The target is a bacterial YdhG-like domain-containing protein: MPGWKRQIGQRIDAIVTRVCPDVQKAVKWNTPLYGKEDGRFFAMYCYRNYVQLTFLRGTSLTPVPPVSSKMEGTRYVHIRENDVLDEALIADWIVQASRLPGVKL

Starting nanobody, numbered sequentially along its chain: EVQLVESGGGLVQPGGSLRLSCAASGFPFILYFMSWVRQAPGKGLEWIGRIDFFGKTNYNPSLQSLVTISRDNSKNTLYLQMNSLRAEDTATYYCAREALTPEEEGDYWGQGTTVTVSS

Here is the predicted structure of the unmutated complex.
Amino acid sequence: MPGWKRQIGQRIDAIVTRVCPDVQKAVKWNTPLYGKEDGRFFAMYCYRNYVQLTFLRGTSLTPVPPVSSKMEGTRYVHIRENDVLDEALIADWIVQASRLPGVKL
Amino acid sequence: EVQLVESGGGLVQPGGSLRLSCAASGFPFILYFMSWVRQAPGKGLEWIGRIDFFGKTNYNPSLQSLVTISRDNSKNTLYLQMNSLRAEDTATYYCAREALTPEEEGDYWGQGTTVTVSS
């Protein structure tokens, strides 16, 4: 298995920890979840061909993350092996998401 | 690899109850809508209902009084409780993971479990 997904996951986790030092991390049901006292705001999962970032209130972020969801309010980012990772944008999205009302998951 | 494996089907008498299970793996179960669909012999597909991330359910109005969908996120398992079963409820029952994004190529279905309601 290529390690590029593991490396991206580690980079994203480091960003979350840096911009949200009080973040509550859990791996529930094989899914890394990131939250605060009022609920979750961010998750990620490694699919075969991409790493998916989940912004549970993604439609309230500026700019809105690009991938739409059938779940109202939710938006995704899909990161593939050859993508240039915009860490500044991802960090900004995580800060914004952490300030929105959490989602009870 | 995504997998959905239904179980719990079998023969049941009219008026009886049955709980079907769907074991899920290979995807973040808590972050998907899950649904149940059935197909009676020689008939088309009939949507039963769905359950969202939070456990909120929506049902086919014609079945609403007879069925309850639940999920156990700690076991990655979806459930269908059926009560007051009738011969017309004889069908193959499928669980499905509903596609959430355009990159998902439609809903993913299990192989189904067969329920026969007969004396």

All structures and outcomes here are computed predictions, and none rests on an experiment.

What happens with tyrosine in place of Pro28, in the binder's CDR1?

Prediction: The edit is severely damaging relative to the starting design, which serves as the reference. Pro28 rests against the target's strand residues Thr31, Tyr45 and Tyr47, whereas the mutant cannot be placed reliably. A large ring may not fit where the compact proline sits.

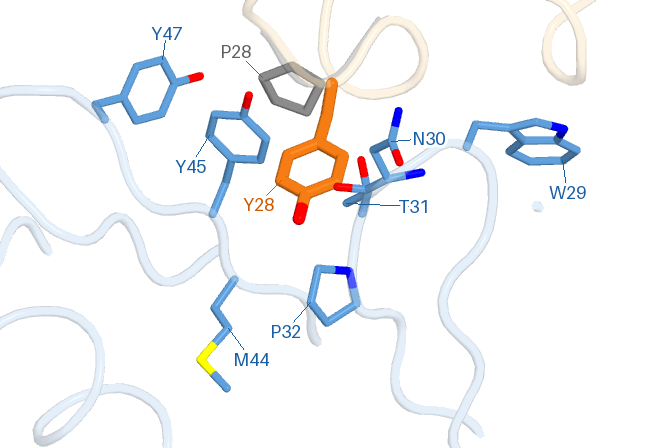
Tyrosine (orange) in place of Pro28 (gray), overlaid on the reference pose, with target Thr31, Tyr45 and Tyr47 in blue. Here and below, any dashes link polar atoms that lie close in one sampled model; the discussion ignores those that don't recur across predictions.

What about glutamate in place of Pro28?

Prediction: This is also highly damaging. Proline's packing gives way to an uncertain binding mode. A flexible, charged side chain probably suits the target's tyrosine rings poorly, and the loop may miss proline's rigidity.

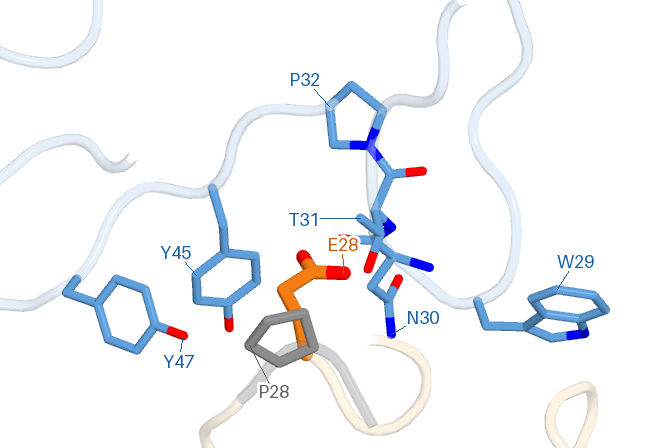
Glutamate in place of Pro28, overlaid on the reference pose beside target Thr31, Tyr45 and Tyr47.

How does CDR1 respond to aspartate in place of Leu31?

Prediction: The edit is severely damaging. Leu31 only grazes target Ala43, Thr54, Leu56 and Leu105, yet no dependable complex emerges with aspartate. Burying a charge against this largely nonpolar patch is likely to be costly.

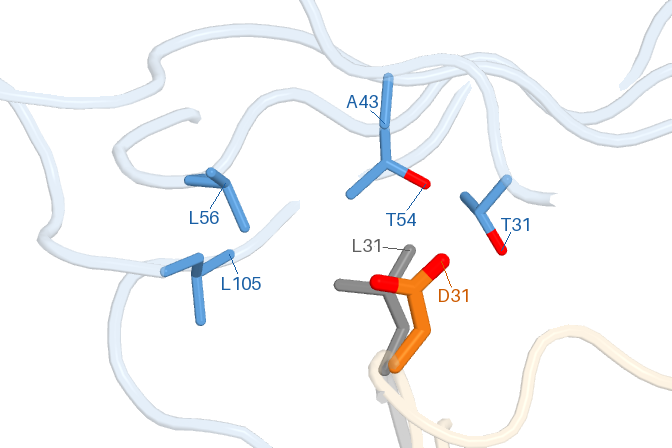
Aspartate in place of Leu31, overlaid on the reference pose near target Ala43, Thr54, Leu56 and Leu105.

What does methionine in place of Pro28 do?

Prediction: It is damaging, though less so than tyrosine or glutamate. The fit against target Thr31, Tyr45 and Tyr47 is no longer assured. Hydrophobicity alone seems insufficient, which points to proline's shape or its restraint of the backbone.

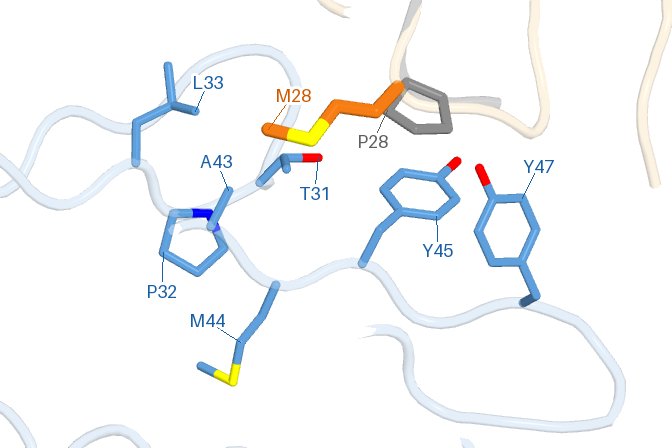
Methionine in place of Pro28, near target Thr31, Tyr45 and Tyr47.

How does leucine in place of Phe53, in CDR2, fare?

Prediction: It is tolerated, with no real change, so the reference keeps Phe53. Leucine preserves the contact with target Met71 and adds target Leu105, while binder Leu100 also meets Met71. Target Lys70 loses its packing with binder Phe33 and its salt bridge to Glu98, but escapes the nearby positive charge of binder Arg50. These gains and losses may cancel.

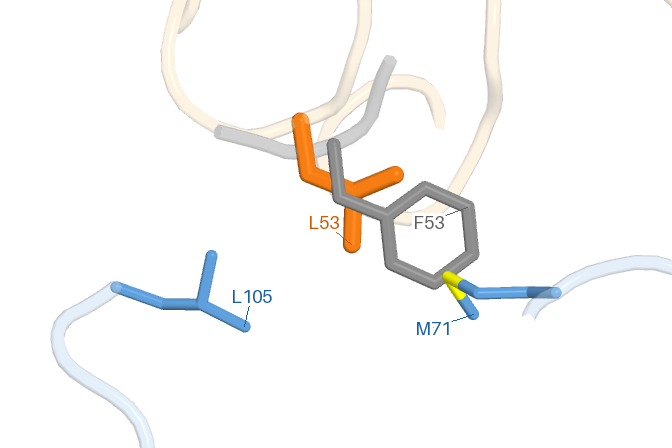
Leucine in place of Phe53, beside target Met71 and Leu105.

What follows from glycine in place of Leu100, in CDR3?

Prediction: The edit is highly damaging. Leu100 forms a backbone-to-backbone hydrogen bond with target Lys70, while the mutant has no well-defined placement. Glycine could make the same bond, so the problem may be a looser loop or lost side-chain bulk.

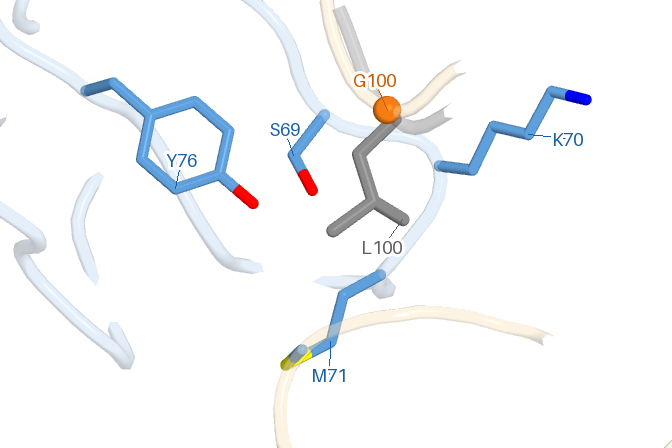
Glycine in place of Leu100, near target Ser69, Lys70, Met71 and Tyr76.

What about tryptophan in place of Ala99, next door in CDR3?

Prediction: This is damaging. Ala99 just brushes target Lys70, and with tryptophan the docking becomes uncertain. There may be too little room for so large a ring.

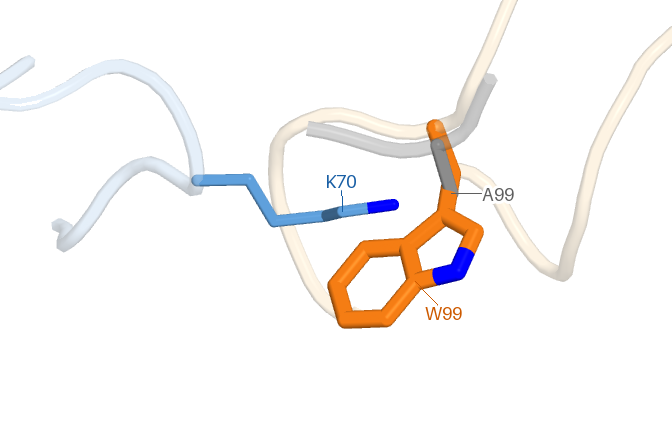
Tryptophan in place of Ala99, beside target Lys70.

What is the effect of arginine in place of Glu103, in CDR3?

Prediction: The charge reversal is severely damaging. Glu103 lies against target His78, hydrogen-bonds to it and forms a salt bridge with target Arg80. The mutant yields no trustworthy complex, plausibly because attraction to Arg80 becomes repulsion.

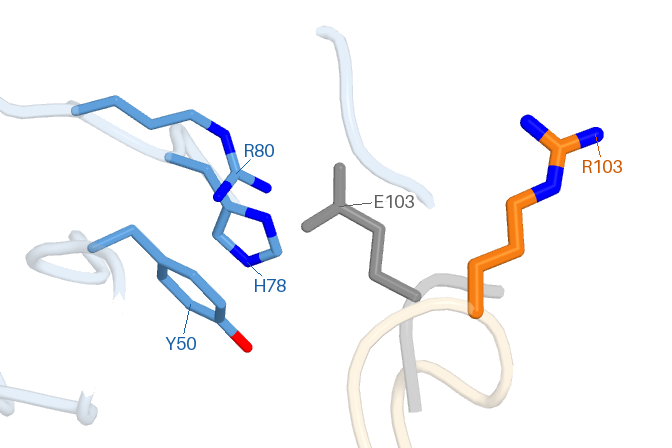
Arginine in place of Glu103, near target Tyr50, His78 and Arg80.

How does glycine in place of Ala99 compare with the reference?

Prediction: It is damaging. Alanine's light contact with target Lys70 hardly explains why the mutant's placement becomes doubtful. Since both larger and smaller residues do worse, alanine may help shape CDR3.

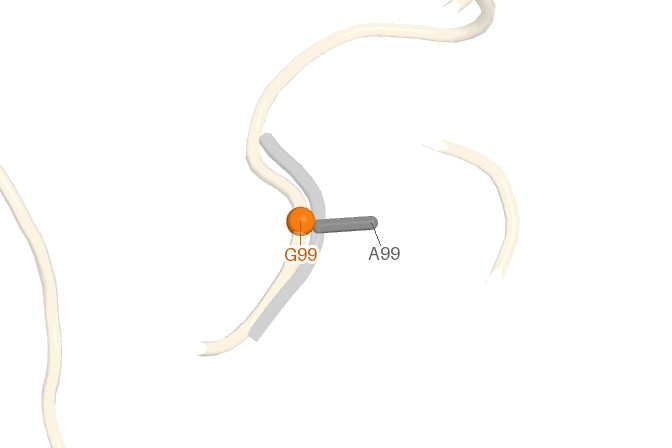
Glycine in place of Ala99, with no target residue close enough to draw.

What happens with isoleucine in place of Phe33, in CDR1?

Prediction: The edit is strongly advantageous, and this mutant becomes the reference. Like phenylalanine, isoleucine sits against the target's loop residues Lys70 and Met71. Elsewhere, binder Asp52 gains contact with target Met71, binder Phe53 reaches target Leu56, and framework Asn76 hydrogen-bonds to target Trp29, although binder Glu103 loses its hydrogen bond to target His78. The smaller side chain may let the nanobody settle closer.

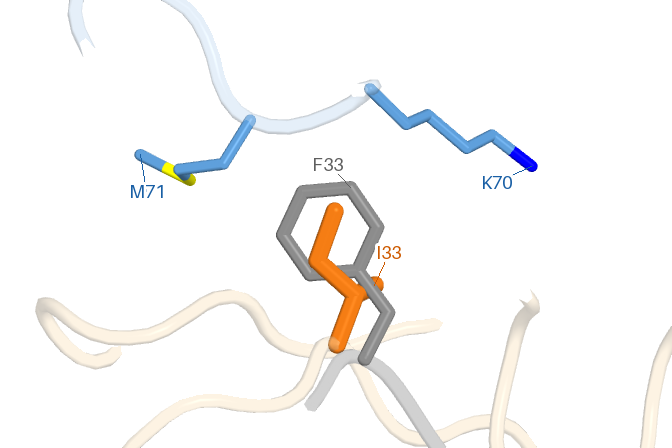
Isoleucine in place of Phe33, beside target Lys70 and Met71.

With Ile33 present, what does glycine in place of Leu100 do?

Prediction: It is again highly damaging. In this reference, Leu100 both leans on target Lys70 and bonds to its backbone, and glycine leaves the binding mode unresolved. Ile33 apparently cannot compensate.

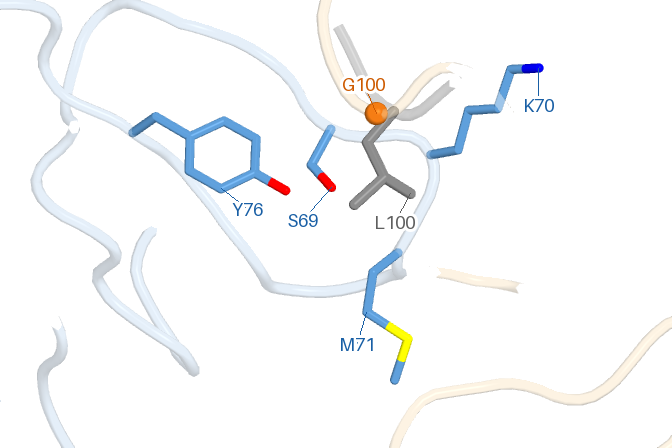
Glycine in place of Leu100, with target Ser69, Lys70, Met71 and Tyr76.

What about glutamine in place of Glu98, in CDR3?

Prediction: It is tolerated but essentially neutral, so Glu98 stays. The salt bridge to target Lys70 fades to a glancing contact, but binder Arg50 is also no longer close to that lysine. Relief of repulsion may offset the lost attraction.

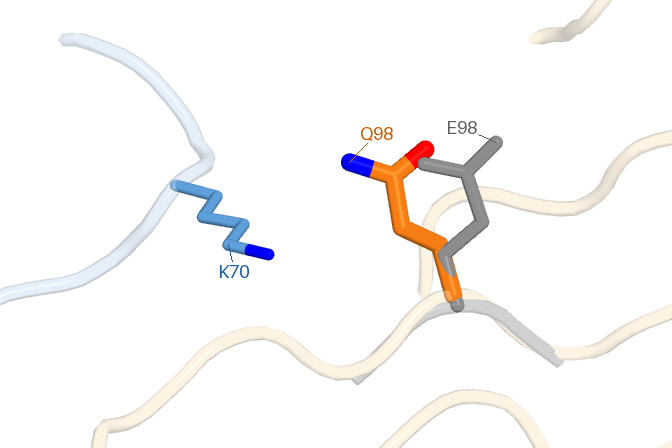
Glutamine in place of Glu98, beside target Lys70.

How does CDR2 respond to tyrosine in place of Phe54?

Prediction: The edit is advantageous and joins Ile33 in the reference. Phe54 contacts target Met71 and Val103, and tyrosine keeps both while extending to target Leu105. No new hydrogen bond appears, so fuller coverage of this hydrophobic patch is the likelier explanation.

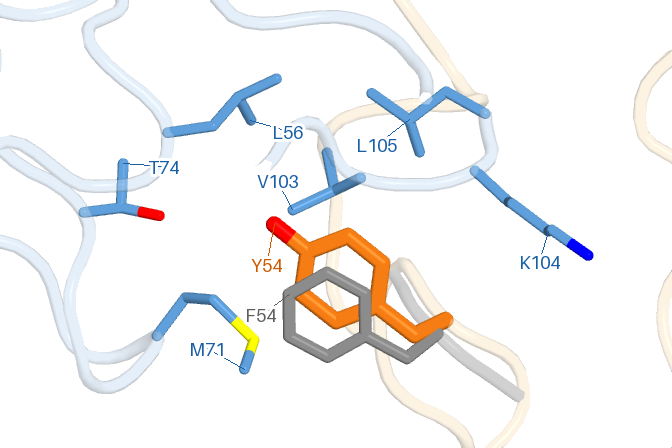
Tyrosine in place of Phe54, near target Met71, Val103 and Leu105.

What follows from valine in place of Tyr32, in CDR1?

Prediction: This is severely damaging relative to the updated reference. Tyr32 hydrogen-bonds to target Tyr47, whereas valine makes no consistent contact with the target. A short side chain without a hydroxyl presumably cannot bridge the gap.

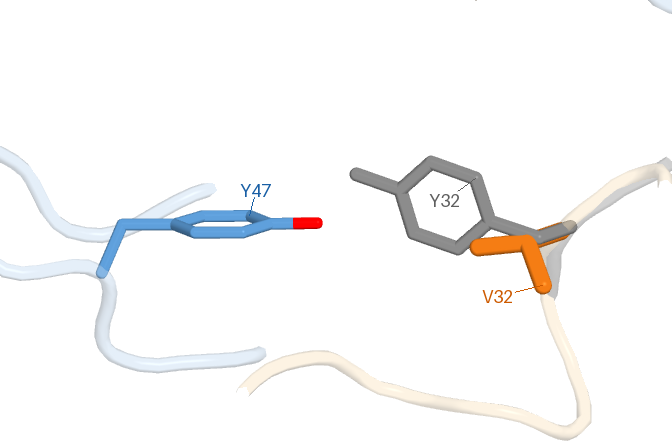
Valine in place of Tyr32, near target Tyr47.

How does phenylalanine in place of Leu31 fare?

Prediction: It is highly damaging. Where leucine only skims the surface, the ring presses against target Thr31, Leu33, Ala43, Leu56 and Leu105. However, binder Gly26 loses its backbone hydrogen bond to target Tyr45, and binder Pro28 parts from target Thr31. The extra bulk may gain local packing at the price of displacing CDR1.

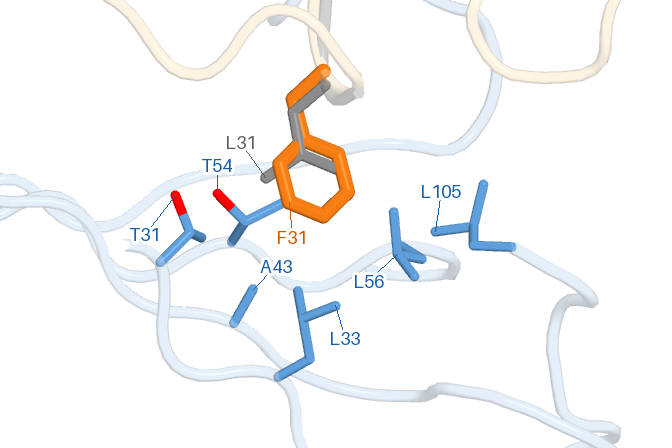
Phenylalanine in place of Leu31, among target Thr31, Leu33, Ala43, Leu56 and Leu105.

What is the effect of histidine in place of Leu100?

Prediction: The edit is severely damaging. The reference holds target Lys70 through a backbone hydrogen bond, but the mutant finds no convincing arrangement. Taken with glycine, this suggests that leucine's aliphatic shape helps position the backbone in a way that bulk alone cannot.

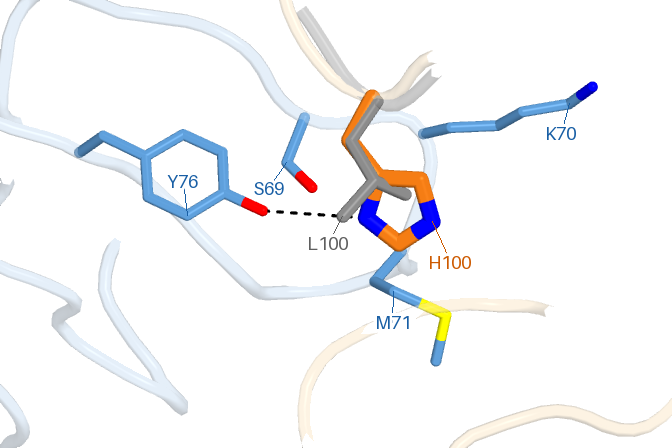
Histidine in place of Leu100, near target Ser69, Lys70, Met71 and Tyr76.

What happens with asparagine in place of Leu31?

Prediction: This is highly damaging. Leucine's light contacts with target Thr31, Ala43, Thr54, Leu56 and Leu105 give way to an unreliable complex. Asparagine is uncharged, so polarity itself seems unwelcome at this patch.

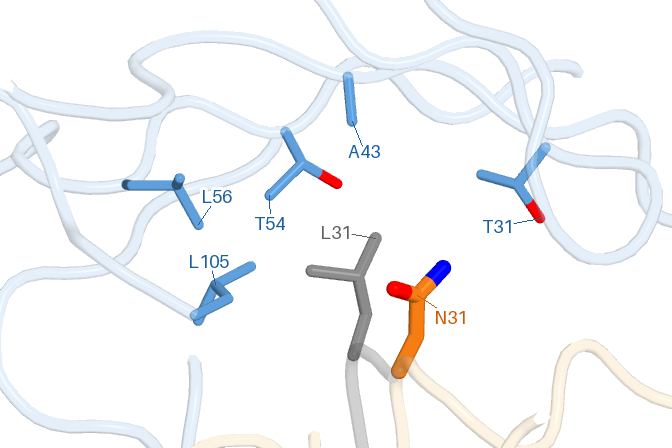
Asparagine in place of Leu31, near target Thr31, Ala43, Thr54, Leu56 and Leu105.

The best design carries isoleucine in place of Phe33 and tyrosine in place of Phe54. Its interface is confidently modelled and is predicted to be far better than the starting one.

Final sequence: EVQLVESGGGLVQPGGSLRLSCAASGFPFILYIMSWVRQAPGKGLEWIGRIDFYGKTNYNPSLQSLVTISRDNSKNTLYLQMNSLRAEDTATYYCAREALTPEEEGDYWGQGTTVTVSS

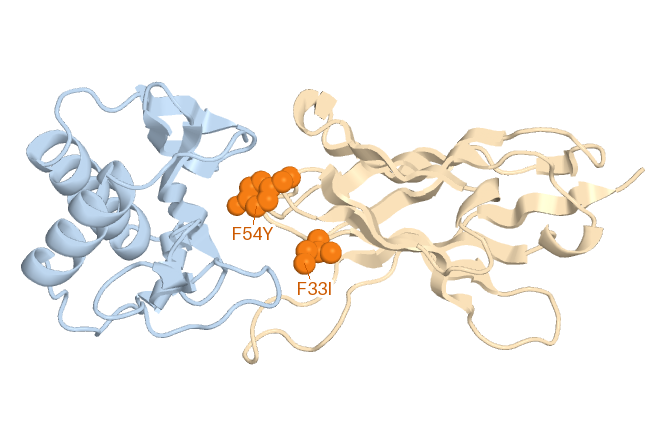
The final complex, with the target pale blue, the binder pale orange, and binder Ile33 and Tyr54 as orange spheres.

Against this target, the predictions favor well-fitted hydrophobic contact around its Met71. On the binder, that means isoleucine rather than phenylalanine at 33, phenylalanine or leucine at 53, and tyrosine at 54 reaching target Val103 and Leu105. Along the target's strands, they favor a compact Pro28, a medium-sized nonpolar Leu31 and a hydrogen-bonding Tyr32 in CDR1. In CDR3, they favor a small Ala99, Leu100 against the backbone of target Lys70, and an acidic Glu103 facing target His78 and Arg80, while the charge on binder Glu98 appears dispensable. They argue against replacing Pro28, putting polar or aromatic residues at 31, shortening Tyr32, using glycine or bulky rings at 99 or 100, and placing a positive charge at 103.